Client: What is the starting design, and how does it sit on its target?

Consultant: It is an 87-residue minibinder against a glucosaminidase domain-containing protein from Dielma fastidiosa, possibly just one domain of that protein. All structures and binding changes here are computed predictions, not experimental observations.

Target sequence: MTNSGVDAPVDQVITPYDKIECFIVEKGLSLSIPNFYILALDYEIDPAFALATWILETGWGKDEGWQTRNNPGGIKCGETYCAFASKDEGLAMMFYTLHQYTHGLISWIGTKTTISEIRNTWNPASDDSTQIYQLMKEIIKS

Starting binder sequence: DERELYEALDRLEDAFDSGDEEAEEDALEELEELLKRAPDLSRKVRIALALILALYGDGRSPDAKEAVRLVKRIMERAMKEEEERRR

Here is the predicted structure of the unmutated complex.
């Protein structure tokens, strides 16, 4: 595998389904695998990057934001975190946010396409792009 | 040609709903032939269709059915956007 580092784009590579499935099953993650993968295809995000993001944002699926609020993207509704009606809806919103970054749909943010660009926009207080990259490597190896 | 592919997926979904294995196999053969003739398909659609075929071949029909439904939604949105662009 080539080592692309944190400057790798998140919208160019499509990690194969079997690697995503193998990792989710091996780690016992609470995700619908076909739905997760097809959302990634639909919003044009590398499923490995999306999975790493989900892992970090939800604490491997154990965070209250995922378990009770169905909000893996940490999306705010006013001053509080949104609660979505279903896990599928919350995932779609997470992917939509990533899609907005890669397509420049938020004018004051602009277009963000690399691991580091997206993570520094998503979490400006703490640079977690290396952690995301390391998780992606583990996903791709599986 | 996307309409023809969409209709093939619709027939496959109907076959899954009915449980008619022969209809499933016929619809999958139709889908495979359309994939050979339609090199213009977007990358995401091509990968999603290959996934449907792989899941079915592995005996994972419920997962294949879910994937068919989701791919149909992707294609519906793309066809609607293309129609709006032409108006």
């Amino acid at each position: 595998m080539t080592n692309s580092g944190v400057d790798a784009p998140v919208d160019q590579v499509i990690t194969p389904y079997d690697k995503i499935e193998c990792f989710i099953v091996e780690k016992g993650l609470s995700l619908s695998i076909p739905n997760f993968y097809i959302l990634a295809l639909d919003y044009e995000i590398d499923p490995a990057f999306a999975l790493a993001t989900w892992i970090l944002e939800t604490g491997w699926g154990k965070d209250e934001g995922w378990q009770t609020r169905n909000n893996p993207g940490g999306i705010k509704c006013g001053e509080t975190y949104c609660a979505f009606a279903s896990k599928d809806e919350g995932l779609a919103m997470m992917f939509y946010t990533l899609h907005q970054y890669t397509h420049g749909l938020i004018s004051w943010i602009g277009t963000k396409t690399t691991i580091s660009e997206i993570r520094n926009t998503w979490n400006p207080a703490s640079d977690d792009s290396t952690q995301i990259y390391q998780l992606m490597k583990e996903i791709i190896k599986s | 040609d996307e309409r023809e592919l969409y209709e093939a997926l619709d027939r496959l979904e109907d076959a899954f709903d009915s449980g008619d294995e022969e209809a499933e196999e016929d619809a999958l053969e139709e889908l495979e032939e359309l994939l050979k003739r339609a090199p213009d398909l977007s990358r995401k659609v091509r990968i999603a269709l290959a996934l449907i075929l792989a899941l079915y071949g592995d005996g994972r029909s419920p997962d294949a059915k879910e994937a068919v439904r989701l791919v149909k939604r992707i294609m519906e949105r793309a066809m609607k956007e293309e129609e709006e662009r032409r108006r």

The binder rests on its third and fourth helices. On the third, Arg43 hydrogen-bonds to the backbone of target Gln12 and touches Ile14. Binder Lys44 lies against target Leu41, bonds to the backbone of Asp42, and forms salt bridges with Asp42 and Glu44. Binder Ile47 covers target Ile14 and Leu41, and binder Leu51 meets target Tyr17.

In the connecting loop, Arg60 pairs with target Glu21. On the fourth helix, Asp63, Leu70 and Ile74 touch target Pro34, Ile38 and Asp42 respectively, and Arg77 also forms a salt bridge with Asp42.

Client: How does the mutant Lys44Arg/Ile52Val compare with that?

Consultant: It comes out behind in the prediction. Arginine keeps the charge that binder Lys44 offers to target Asp42 and Glu44, and Ile52, also on the third helix, has no steady target contact to lose. Mild as the edits look, the mutant has no reliable pose, so contacts cannot explain the result.

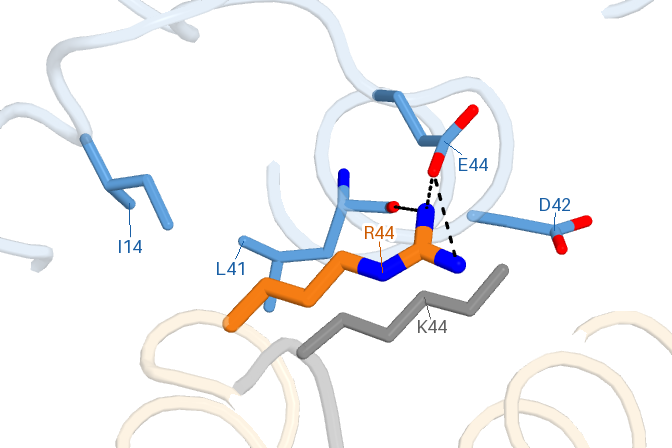
Lys44Arg near target Ile14, Leu41, Asp42 and Glu44, with the old side chain gray, the new one orange and target residues blue. Here and below, any dashes link polar atoms that lie close in one sampled model; the text follows the consensus of the predictions, so the two can differ.

Client: What about Lys44Arg/Arg73Asn?

Consultant: The prediction puts it behind the starting design. Binder Arg73, on the fourth helix, makes no lasting target contact at this stage, and asparagine removes its charge. The placement is again uncertain, and neither edit can be singled out.

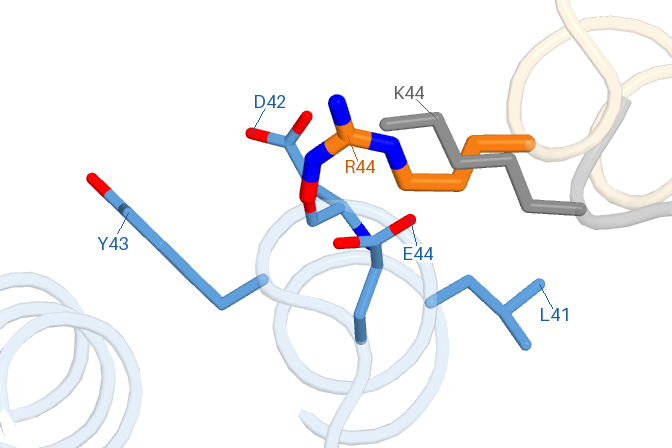
Lys44Arg beside target Leu41, Asp42, Tyr43 and Glu44.

Client: And Arg43Met/Leu55Ile?

Consultant: This mutant trails the start in the prediction. Methionine cannot donate a side-chain hydrogen bond to the backbone of target Gln12, while isoleucine reshapes a third-helix position that only grazes target Tyr17. Either might matter, but there is no dependable pose to inspect.

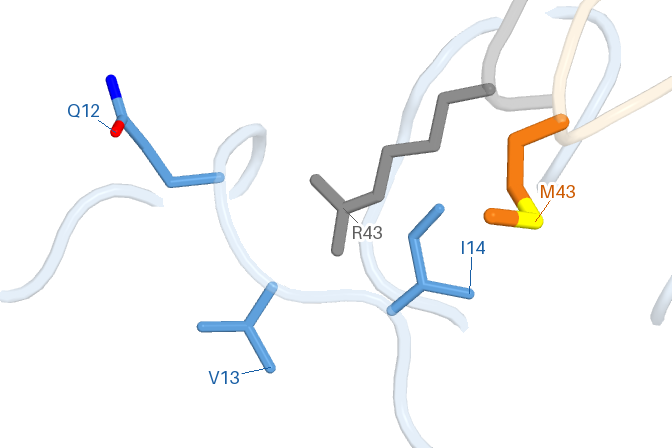
Arg43Met beside target Gln12, Val13 and Ile14.

Client: How does Lys44Phe/Leu70Asn fare?

Consultant: It falls behind in the prediction. Phenylalanine cannot make salt bridges with target Asp42 and Glu44, and asparagine puts a polar amide where leucine covers target Ile38. These are only possible costs, since the binder cannot be placed with confidence.

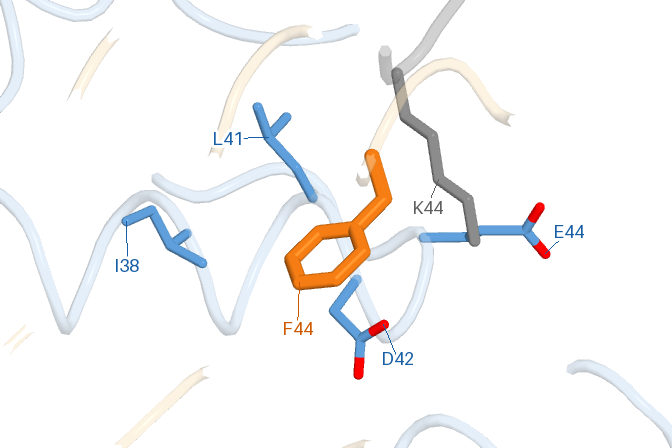
Lys44Phe with target Ile38, Leu41, Asp42 and Glu44.

Client: What happens with Leu70Asn/Arg77Trp?

Consultant: The starting design stays the current lead, as this mutant is predicted to come out behind. Besides changing the contact with target Ile38, it replaces a charged partner of target Asp42 with a bulky, neutral ring. Its pose is too uncertain to show where the new side chains settle.

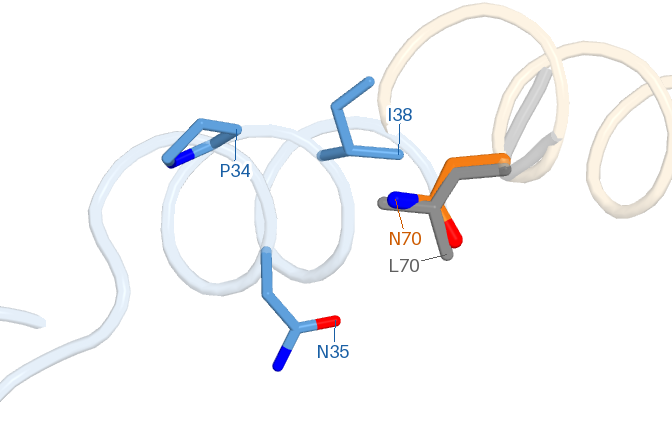
Leu70Asn near target Pro34, Asn35 and Ile38, with the mutant laid onto the earlier design's pose.

Client: What about Lys44Arg/Leu70Ser?

Consultant: It comes out far ahead in the prediction and becomes the current lead. Binder Ser70 still touches target Ile38, and now also meets and hydrogen-bonds to Asn35. Binder Arg44 lies against target Ile14, Leu41 and Glu44 and bonds to the backbone of Leu41, without the lysine's salt bridges.

Elsewhere, binder Glu66 gains a hydrogen bond to target Ser32 and contact with Pro34. The costs are that binder Arg43 loses its contacts, Arg77 leaves target Asp42, and Asp63 approaches the like charge of target Glu21. A small hydroxyl may suit the spot beside Asn35, but neither edit appears alone, so the credit belongs to the pair.

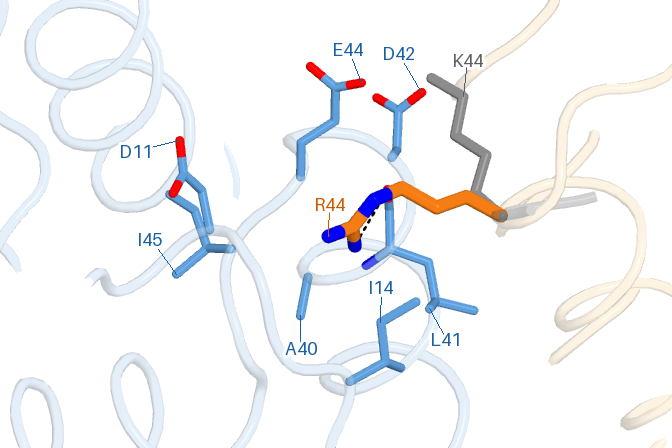
Lys44Arg amid target Asp11, Ile14, Leu41, Asp42, Glu44 and Ile45.

Client: On that lead, how does Leu55Phe/Arg77Ile do?

Consultant: It lands far behind in the prediction. Binder Leu55 only brushes target Tyr17, and binder Arg77 just reaches target Leu39, Asp88 and Ala92. Added bulk at the former or lost charge at the latter could be costly, but no trustworthy pose emerges to settle it.

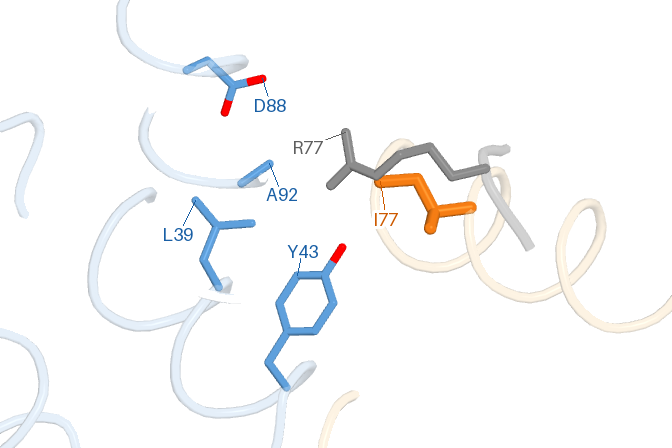
Arg77Ile near target Leu39, Tyr43, Asp88 and Ala92, with the mutant laid onto the earlier design's pose.

Client: And Ile47Glu by itself?

Consultant: The prediction places it ahead, so it is carried forward. Glutamate makes less contact with target Leu41 than isoleucine does. However, binder Arg44 leaves target Ile14 and engages Asp42 through packing, a salt bridge and a backbone hydrogen bond. The benefit may be indirect, with the glutamate, a helical turn away, helping to orient the arginine.

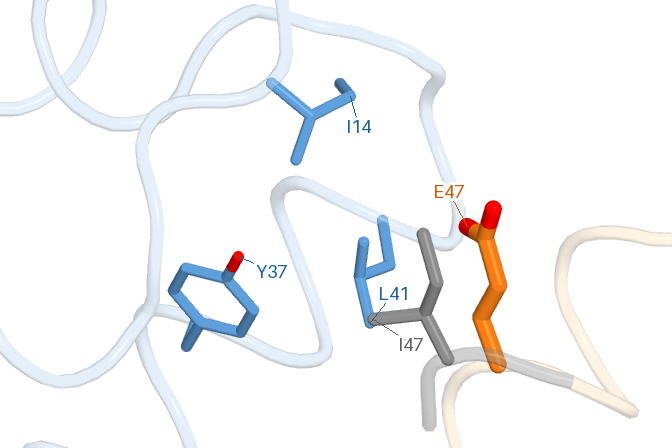
Ile47Glu near target Ile14, Tyr37 and Leu41.

Client: What does Val71Ala do?

Consultant: It drops far behind the current lead in the prediction. Valine, on the binder's fourth helix, sits against target Ile38, and alanine loses that contact. The pose shifts: binder Arg43, Arg44 and Glu47 meet target Ile14, while Arg44 gives up packing on Leu41 and Asp42, along with its backbone bond to Asp42. This suggests that valine's hydrophobic branches help seat the whole binder.

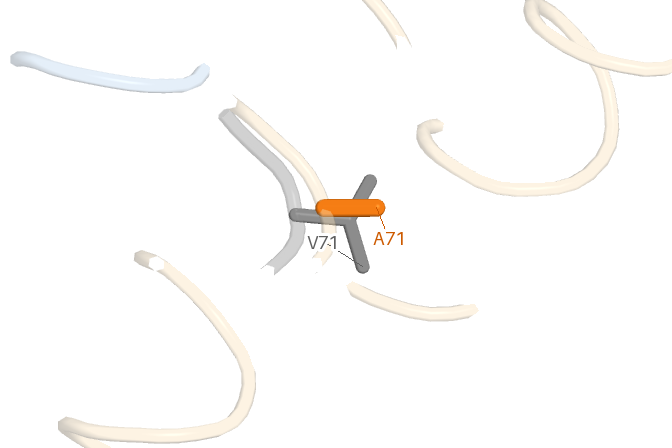
Val71Ala, with the old binder laid onto the new pose and no target residue near enough to draw.

Client: How about Leu51Gln/Leu55Gly?

Consultant: This pair is far behind in the prediction, with no convincing pose. In the current lead, both binder leucines lie against target Tyr17, and Leu51 also touches Ile38. Glutamine is polar, while glycine has no side chain and tends to destabilize helices, so together they plausibly dismantle a hydrophobic patch.

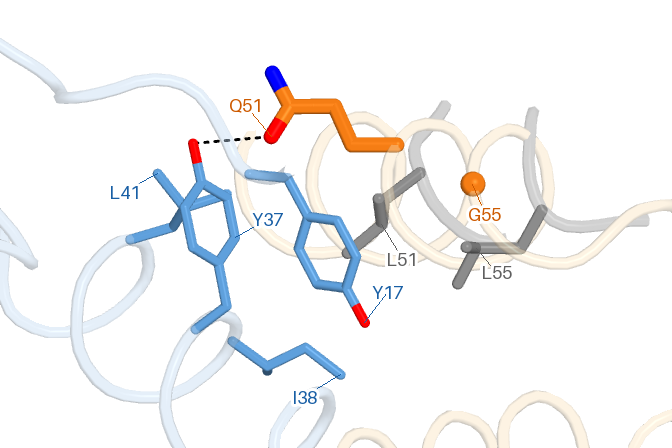
Leu51Gln and Leu55Gly near target Tyr17, Tyr37, Ile38 and Leu41.

Client: What about Arg73Asn/Ile74Phe?

Consultant: The prediction leaves it far behind. In the current lead, binder Arg73 hydrogen-bonds to target Asn35 and forms a salt bridge with Asp88, whereas Asn73 holds no steady contact here. Binder Phe74 retains the isoleucine's contacts with target Ile38 and Asp42 but loses Leu39. Binder Arg77 switches from target Asp88 to Asp42, and Arg44 loses its salt bridge there. This mutant alone cannot separate the two edits.

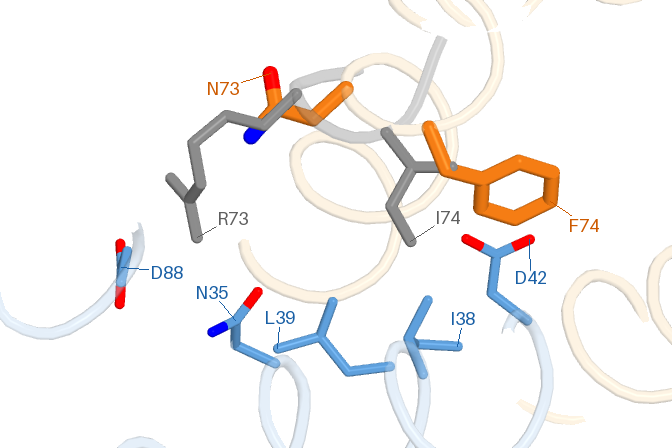
Arg73Asn and Ile74Phe with target Asn35, Ile38, Leu39, Asp42 and Asp88.

Client: And Pro39Lys/Arg73Asn?

Consultant: It comes out ahead in the prediction and takes over as the current lead. Binder Asn73 gives up the arginine's bond to target Asn35 and its salt bridge, but still touches Asp88 and hydrogen-bonds to it. Binder Glu47 also settles against target Leu41. A neutral amide thus seems an adequate partner for Asp88. Binder position 39, in a loop, has no steady target contact either way, though an indirect contribution remains possible.

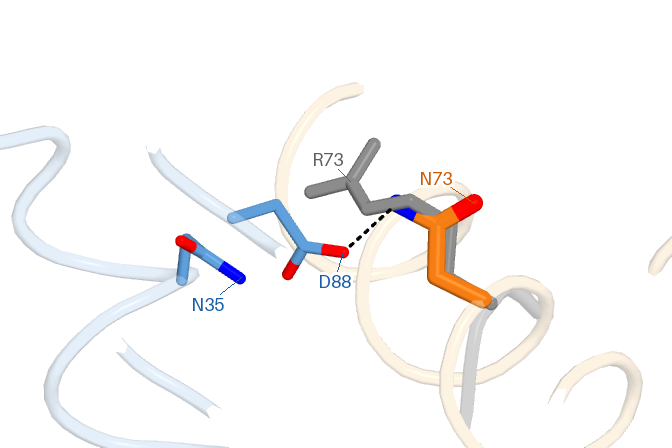
Arg73Asn with target Asn35 and Asp88.

Client: How does Lys36Arg/Ile74Phe compare?

Consultant: It finishes far behind in the prediction. Position 36, on the binder's second helix, makes no steady target contact with either residue. Binder Phe74 keeps target Asp42 but trades Leu39 for Ile38. Binder Glu47, Ser70 and Asn73 lose their packing against target Leu41, Asn35 and Asp88 respectively, while Arg77 gains a salt bridge to Asp42.

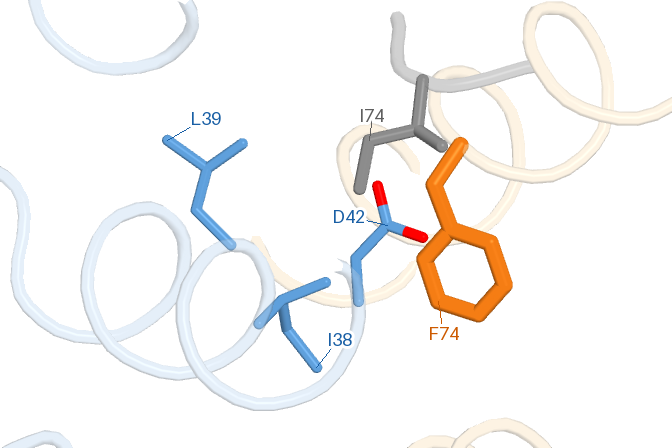
Ile74Phe beside target Ile38, Leu39 and Asp42.

Client: What does Ile74Phe do alone?

Consultant: It too comes out far behind in the prediction, so this edit is enough for a large loss. The ring again exchanges target Leu39 for Ile38. Binder Ser70 and Asn73 lose packing, and Arg77 moves from target Asp88 to Asp42. The likely reading is that a broad, rigid ring fits poorly here and disturbs its neighbors along the fourth helix.

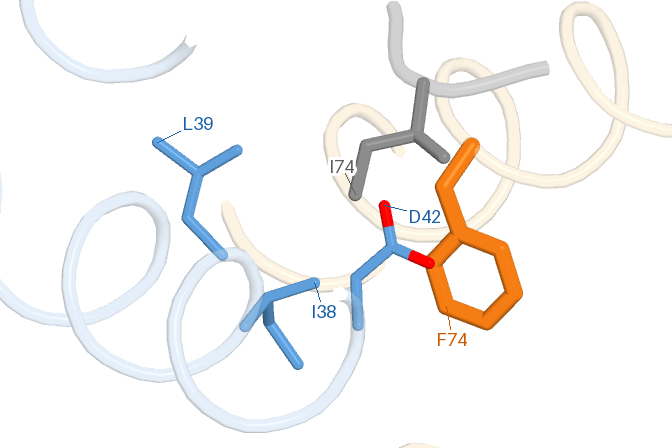
The single edit Ile74Phe with target Ile38, Leu39 and Asp42.

Client: What about Arg44Trp?

Consultant: Tryptophan puts the design behind in the prediction. It spreads across target Asp11, Ile14, Leu41, Glu44 and Ile45, but forfeits the arginine's salt bridge and backbone hydrogen bond with Asp42. Binder Asn73 also loses packing against target Asp88. Broader coverage apparently does not repay the lost polar contacts.

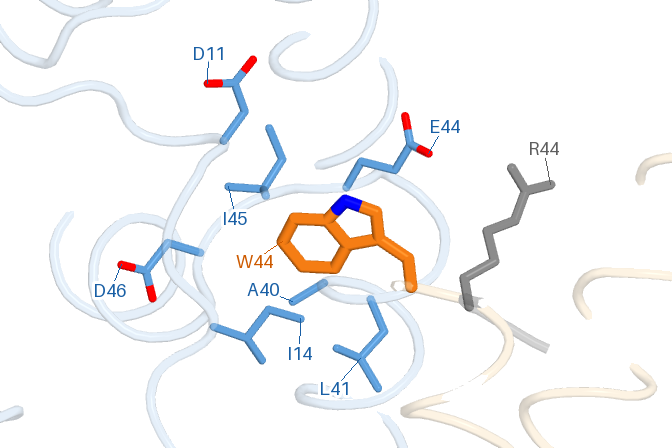
Arg44Trp among target Asp11, Ile14, Leu41, Glu44 and Ile45.

Client: And Leu55Phe/Ile74Phe?

Consultant: The prediction has it far behind the current lead. Binder Phe55 keeps target Tyr17 and adds Pro34, but Phe74 again loses Leu39, and Asn73 no longer packs against Asp88. Binder Arg77 abandons target Asp88 for Asp42 and a hydrogen bond to Tyr43. Since Ile74Phe is so costly alone, this says little about Leu55Phe, except that it provides no rescue.

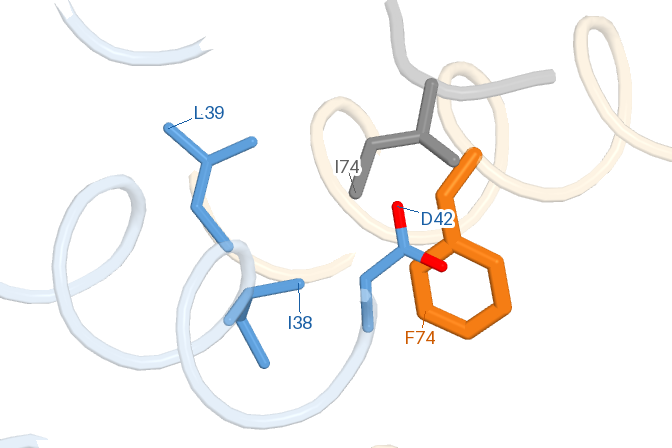
Ile74Phe against target Ile38, Leu39 and Asp42.

Client: Which design is best overall?

Consultant: The one carrying Pro39Lys/Lys44Arg/Ile47Glu/Leu70Ser/Arg73Asn. It comes out far ahead of the start in the prediction, with a confidently modelled interface.

Final binder sequence: DERELYEALDRLEDAFDSGDEEAEEDALEELEELLKRAKDLSRRVREALALILALYGDGRSPDAKEAVRSVKNIMERAMKEEEERRR

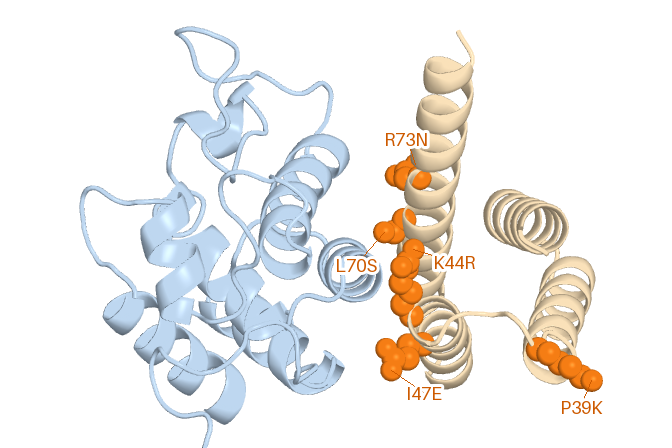
The whole final complex, with the target pale blue, the binder pale orange and side chains that differ from the start as orange spheres.

Client: So what does this target want from a binder?

Consultant: The predictions favor a closely fitted hydrophobic center with polar partners around it. In the center, binder Leu51 and Leu55 cover target Tyr17, Leu51 and Val71 meet Ile38, and Ile74 reaches Leu39 and Asp42. Medium-sized aliphatic side chains suit these positions, with the clearest evidence at 71 and 74.

Around them, the predictions favor arginine at binder position 44 for target Asp42, supported by glutamate at 47. Serine at 70 for target Asn35 and asparagine at 73 for Asp88 also fit, though each enters with another edit. Binder Arg60, Glu66 and Arg77 complete the rim at target Glu21, Ser32 and Asp88.

The edits to avoid are shrinking binder Val71 to alanine, putting phenylalanine at 74 or tryptophan at 44, and stripping away the leucines at 51 and 55 together. Here, fit and well-placed polar contacts appear to do more for predicted binding than added bulk.